Researcher: The target is an HPr family phosphocarrier protein from Halobellus: MQPEQVASLPSNGGTTDPGGRRFTIASAELASEMATAEGSVVVHHETGLHARPASKFVQTASQFESEIQIRKDGEEANAKSSIAVISLGVGPGEEIQITAEGDDSEAAIERLVELVESDFELDS

The starting minibinder is: SFMFNRLAELRVKLLRKYPQVDKKKIDEFVDLAREAAEKAGTDDEDEFMKTVDDAATDFLANL

The two are predicted to dock like this:
């Protein structure tokens, strides 16, 4: 079932992973191709995703190698582009979805959701 | 040229989205972004806009 053909076994210690298949795959993401992750969060900051919040969001997203998209109401934007992010028009109280694809995708989503939940007060 | 048009569109977007920001600050940013992209010396629209986007990130951080 894992498409990594492999076979061989990766018995490296790592052991097995009884339940984490969706991301890992020892061979990592090879079996399912590319790791992906996603999360949703409400932006509570009083001006939405504006000026400094938008800049912090984009700078944080840019620290990760994954491709990252942010979506609101069916519109999608590259989370590493400030112009695209502010063009979404995310206001206070609105929910966004963030998706990431790449080896560090889970970390990217965790960090971005935490940043938004903290009202952009994390130092990153 | 496409550069003039894209910067004009960005200026209008910033003025509309940030009506509390002094128009002079937005005009200064647009001029700085143009200068940075011109110094990079590129005719490639994607590369030009990436330089402009990087400048926008800095502009937003300092609002």

Modeller: All structures and binding outcomes here are computed predictions, not measurements.

Researcher: The first mutant is L14A/Y18E. Binder L14, in helix 1, grazes target I86, while loop residue Y18 rests against target H50 and hydrogen-bonds to A51's backbone. How does it fare?

Modeller: It ranks worse, so the start remains the working design. Both new residues touch target I86, and E18 keeps the A51 bond and adds one to H50. However, binder K13 and K17 lose their hydrogen bonds to target S87 and I86, which may outweigh the gains.

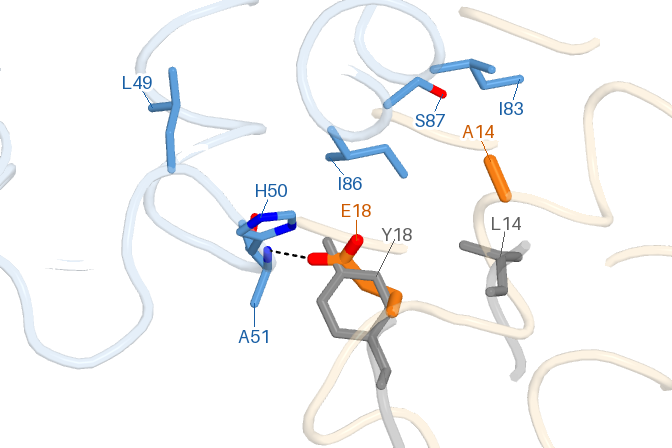
L14A/Y18E near target H50, A51 and I86, with old side chains gray, new ones orange and target residues blue. Here and below, any dashes link polar atoms that lie close in one sampled model; some don't hold up in repeat predictions, and the text doesn't count them.

Researcher: What about L10I/D53S? Binder L10 touches target I83. D53, in helix 3, sits against target S81, S82 and I83, hydrogen-bonding to S81 and the backbone of the other two.

Modeller: That ranks far worse, with no reliable placement on the target. Aspartate suits the exposed backbone NH groups where a helix begins, so a shorter, neutral serine may lose an anchor. L10I could also contribute.

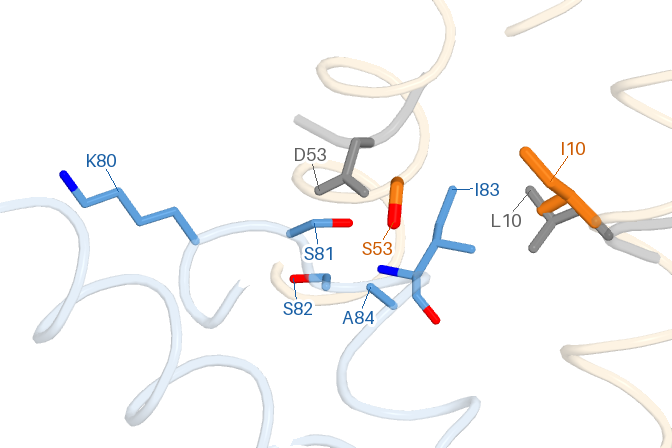
L10I/D53S overlaid on the working design's pose, near target S81 to I83.

Researcher: And L14A/K17R/M49Q? Binder L14 and M49 brush target I86 and I83 respectively, while K17 lies against I86 and bonds to its backbone.

Modeller: This mutant ranks far worse, and its position is uncertain. Arginine keeps the charge, but may fit differently, and losing leucine and methionine could loosen hydrophobic packing.

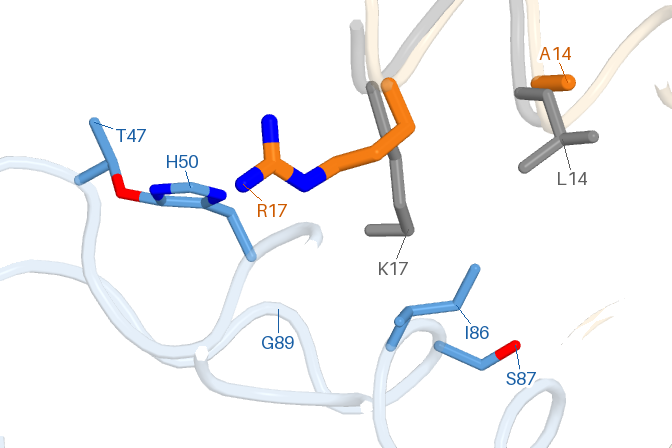
K17R and L14A on the working design's pose, near target H50 and I86.

Researcher: D53S/A56G alters the hydrogen-bonding aspartate and an alanine that skims target S82 and I83. What happens?

Modeller: It ranks far worse, without a dependable complex. Both mutants containing D53S now point toward the lost carboxylate, though glycine may also destabilize helix 3.

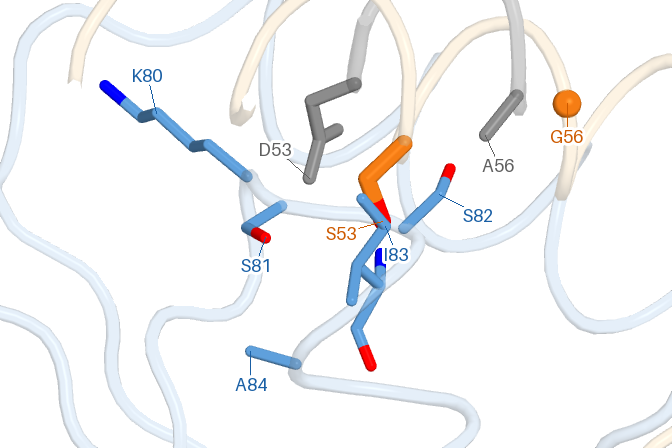
D53S/A56G on the working design's pose, beside target S81 to I83.

Researcher: L14V/Y18Q/L60Y replaces the light contact with target I86, the tyrosine against H50, and a helix 3 leucine against target A51. How does that compare?

Modeller: Far worse than the working design, and the new contacts are unclear. Losing the ring at binder position 18 or crowding position 60 could be responsible.

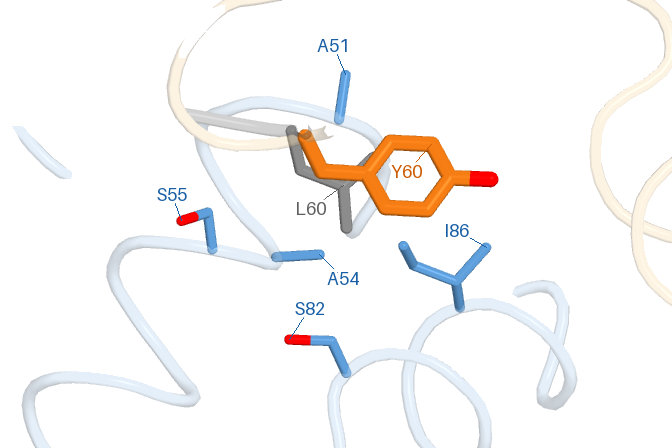
L60Y near target A51, S55 and I86.

Researcher: Take V52L/D53R. Binder V52 just reaches target I83, next to the aspartate's hydrogen bonds.

Modeller: The pair ranks far worse and finds no convincing fit. A long, positive arginine is probably a poor partner for backbone NH groups, although V52L comes with it.

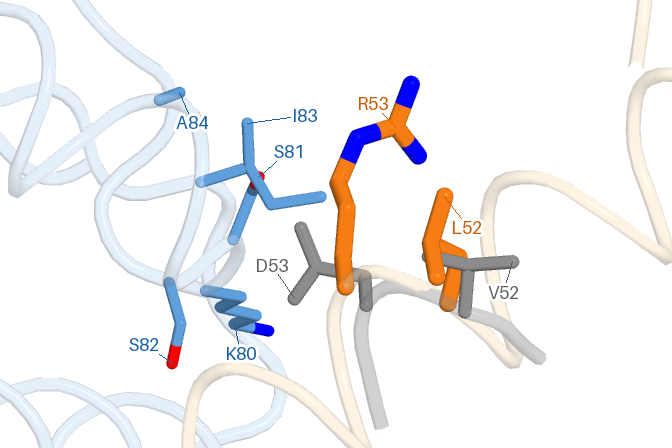
V52L/D53R on the working design's pose, near target K80 to A84.

Researcher: How about T57S/L60A/L63Q? Binder T57 touches target S55 and Q59, hydrogen-bonding to S82 and, through its backbone, to S55. Both leucines meet target A51.

Modeller: It ranks far worse, with no trustworthy arrangement. Serine retains a hydroxyl, so the likelier cost is the nonpolar surface removed by all three changes.

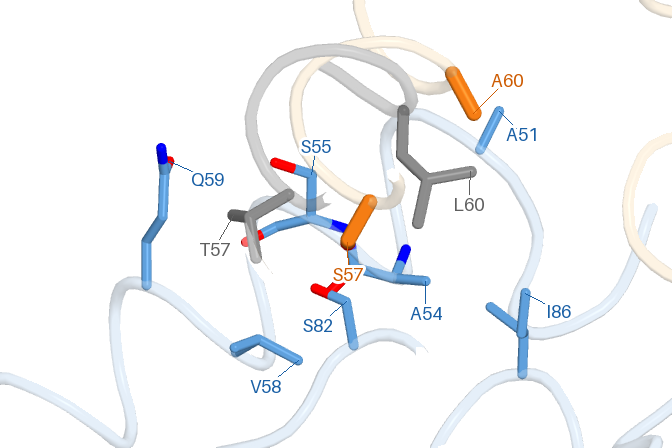
T57S and L60A on the working design's pose, near target A51, S55 and Q59.

Researcher: D53H/L60M changes the aspartate at target S81 and the leucine at A51. The result?

Modeller: A far worse ranking, and no clear docking. Methionine stays hydrophobic, whereas histidine's ring probably cannot reproduce the carboxylate's bonds.

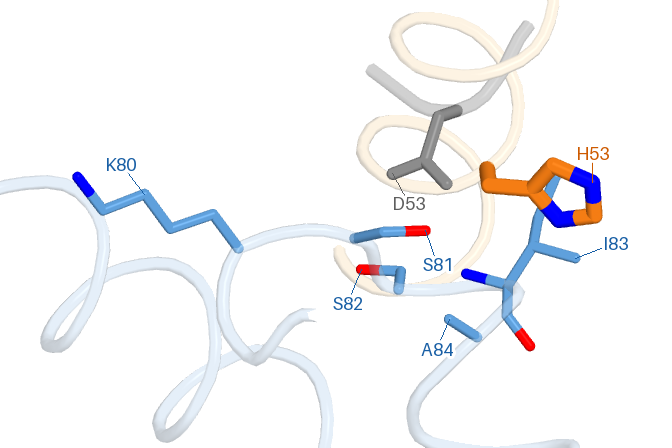
D53H on the working design's pose, beside target S81 to I83.

Researcher: Consider K13L/A56S/T57H. Binder K13 touches and hydrogen-bonds to target S87, A56 skims S82 and I83, and T57 bridges S55 and S82.

Modeller: This ranks far worse, leaving the binding geometry unresolved. Histidine may be too bulky for the threonine's place, but no single change is isolated.

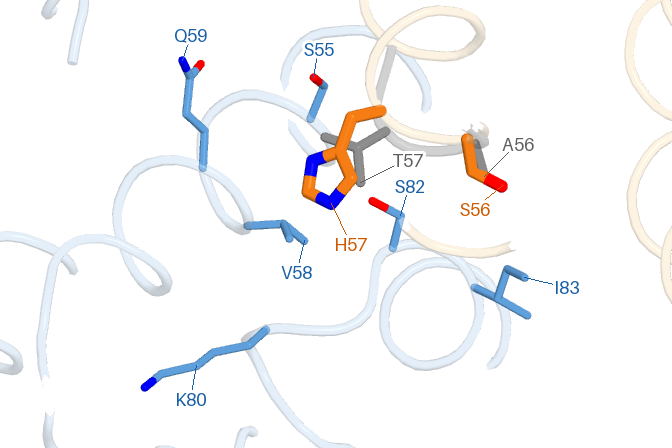
T57H and A56S near target S55, Q59 and S82.

Researcher: What does D53N/L60M do to those same aspartate and leucine contacts at target S81 and A51?

Modeller: The mutant ranks far worse, and its contacts cannot be read reliably. Asparagine is about aspartate's size, suggesting that charge or paired acceptor oxygens matter. L60M remains a possible culprit too.

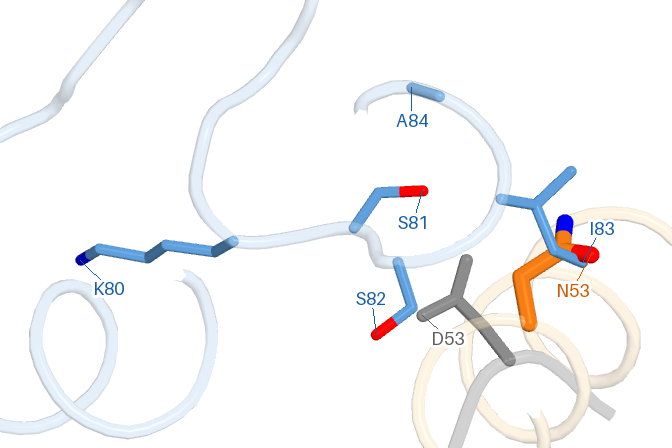
D53N on the working design's pose, beside target S81 to I83.

Researcher: And L14A/L63A? One leucine grazes target I86, and the other, at the binder's tail, rests on target A51.

Modeller: Together they rank far worse, with no settled placement. Trimming both may remove hydrophobic support from the interface or the binder's own fold.

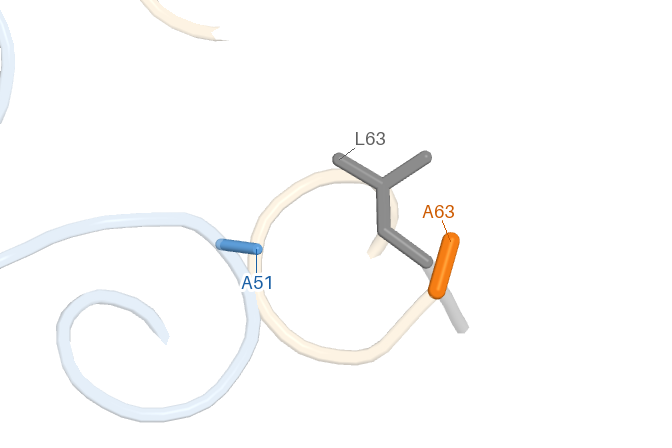
L63A on the working design's pose, beside target A51.

Researcher: Next is E9D/K13F/L32R. Binder K13 bonds to target S87, while E9 and helix 2's L32 make no lasting target contact.

Modeller: It ranks better and becomes the working design. F13 lies against target I86 and S87, and binder A56 now sits against I83, although the hydrogen bonds from positions 13 and 17 are lost. The ring plausibly helps by covering I86's nonpolar side chain. D9 and R32 stay off the interface but could contribute indirectly.

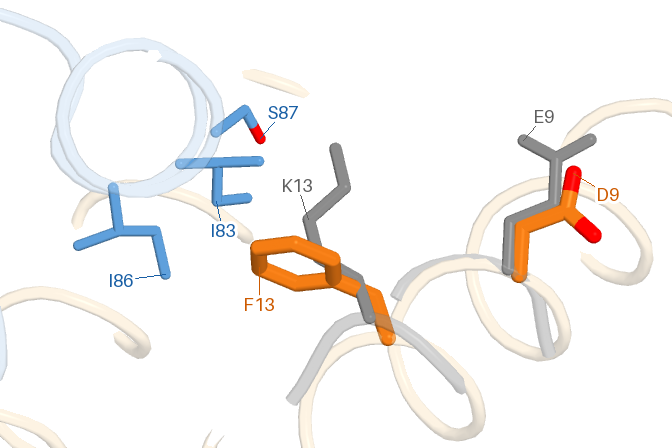
K13F and E9D, with target I83, I86 and S87.

Researcher: From there, what about T51I/A55Y? Neither of these binder helix 3 residues consistently touches the target.

Modeller: The mutant ranks better, so both changes carry forward. The new residues make no steady target contact either, so the contacts do not explain the gain.

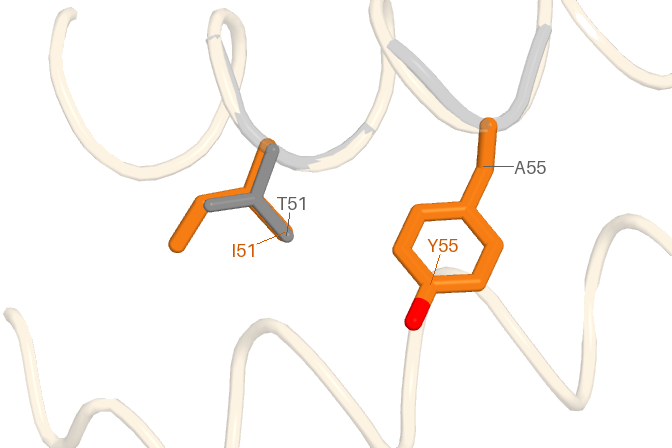
T51I/A55Y, with no target residue close enough to draw.

Researcher: F13W/D53T/N62L alters the ring against target I86, the aspartate at S81, and an asparagine brushing target R52. Where does it land?

Modeller: It ranks far worse, lacking a credible bound arrangement. Neutral, branched threonine probably cannot replace the carboxylate, though the larger tryptophan or the new leucine might also interfere.

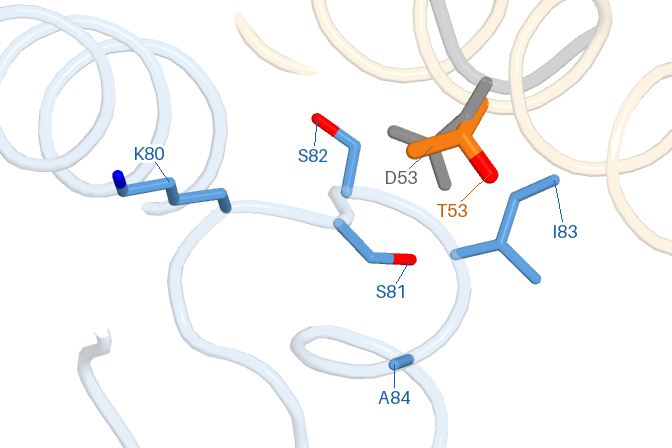
D53T on the working design's pose, beside target S81 to I83.

Researcher: And D53Q/A56Q? Both original binder residues sit against target I83, with D53 also bonding to its backbone.

Modeller: That pair ranks far worse, and where it sits is uncertain. Glutamine removes the charge at position 53 and lengthens both side chains, possibly pushing helix 3 away.

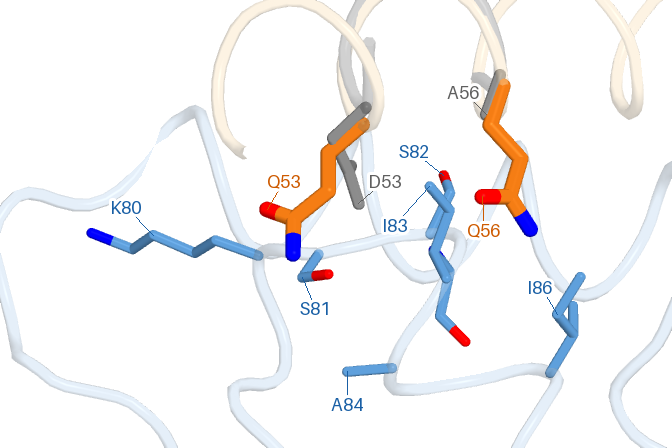
D53Q/A56Q on the working design's pose, near target S81 to I83 and I86.

Researcher: How does K17Q/Y18H do? Binder K17 and Y18 now both touch target H50, and Y18 still bonds to A51's backbone.

Modeller: It ranks worse and is not kept. Q17 hydrogen-bonds to target H50 and I86's backbone, but H18 only touches A51, losing the backbone bond and the H50 contact. As with Y18E, new bonds may not compensate for the tyrosine's broad ring.

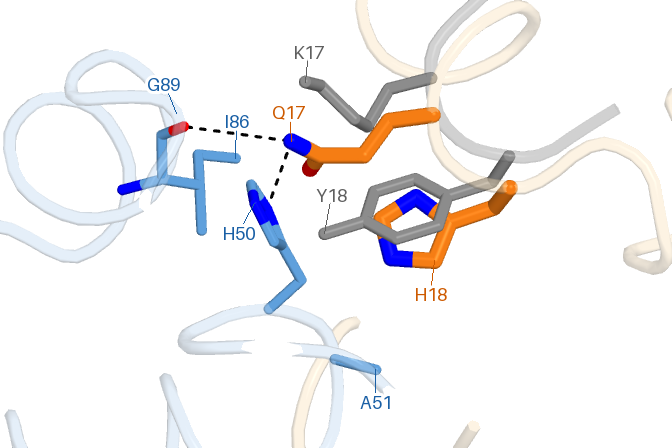
K17Q/Y18H near target H50, A51 and I86.

Researcher: What about F2N/V30L, in binder helices 1 and 2? Neither residue has a persistent target contact.

Modeller: This one ranks better and is kept. N2 and L30 also stay off the interface. An effect on the binder's fold is possible, but the contacts offer no explanation.

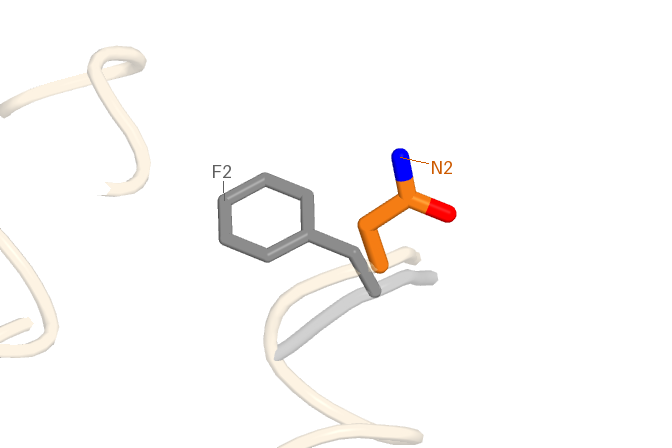
F2N, with no target residue close enough to draw.

Researcher: Which design is best overall?

Modeller: The one carrying F2N/E9D/K13F/V30L/L32R/T51I/A55Y, which ranks far better than the start and has a confidently predicted interface: SNMFNRLADLRVFLLRKYPQVDKKKIDEFLDRAREAAEKAGTDDEDEFMKIVDDYATDFLANL

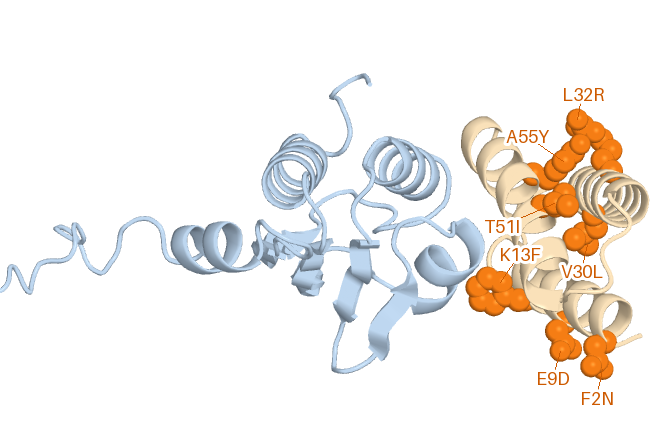
The final complex, with the target pale blue, the binder pale orange and side chains that differ from the start as orange spheres.

Researcher: So what does this target want from a binder?

Modeller: The predictions favor aspartate at binder position 53, bonding to target S81 and the backbone of S82 and I83. Every mutant replacing it ranks far worse, though each includes other changes. Nearby, they favor threonine at 57, bridging target S55 and S82, and tyrosine at 18, reaching H50 and A51.

Around those bonds they favor nonpolar cover: binder L10 and a small A56 against target I83, F13 against I86 and S87, L60 against A51 and I86, and L63 against A51. Binder K17 touches target H50, and the backbones of A61 and L63 bond to target R52.

Changes away from the interface can improve the ranking. Within it, the predictions argue against replacing D53 or Y18, enlarging positions 56 and 57, or trimming the leucines at 14, 60 and 63, even where a mutant gains new hydrogen bonds.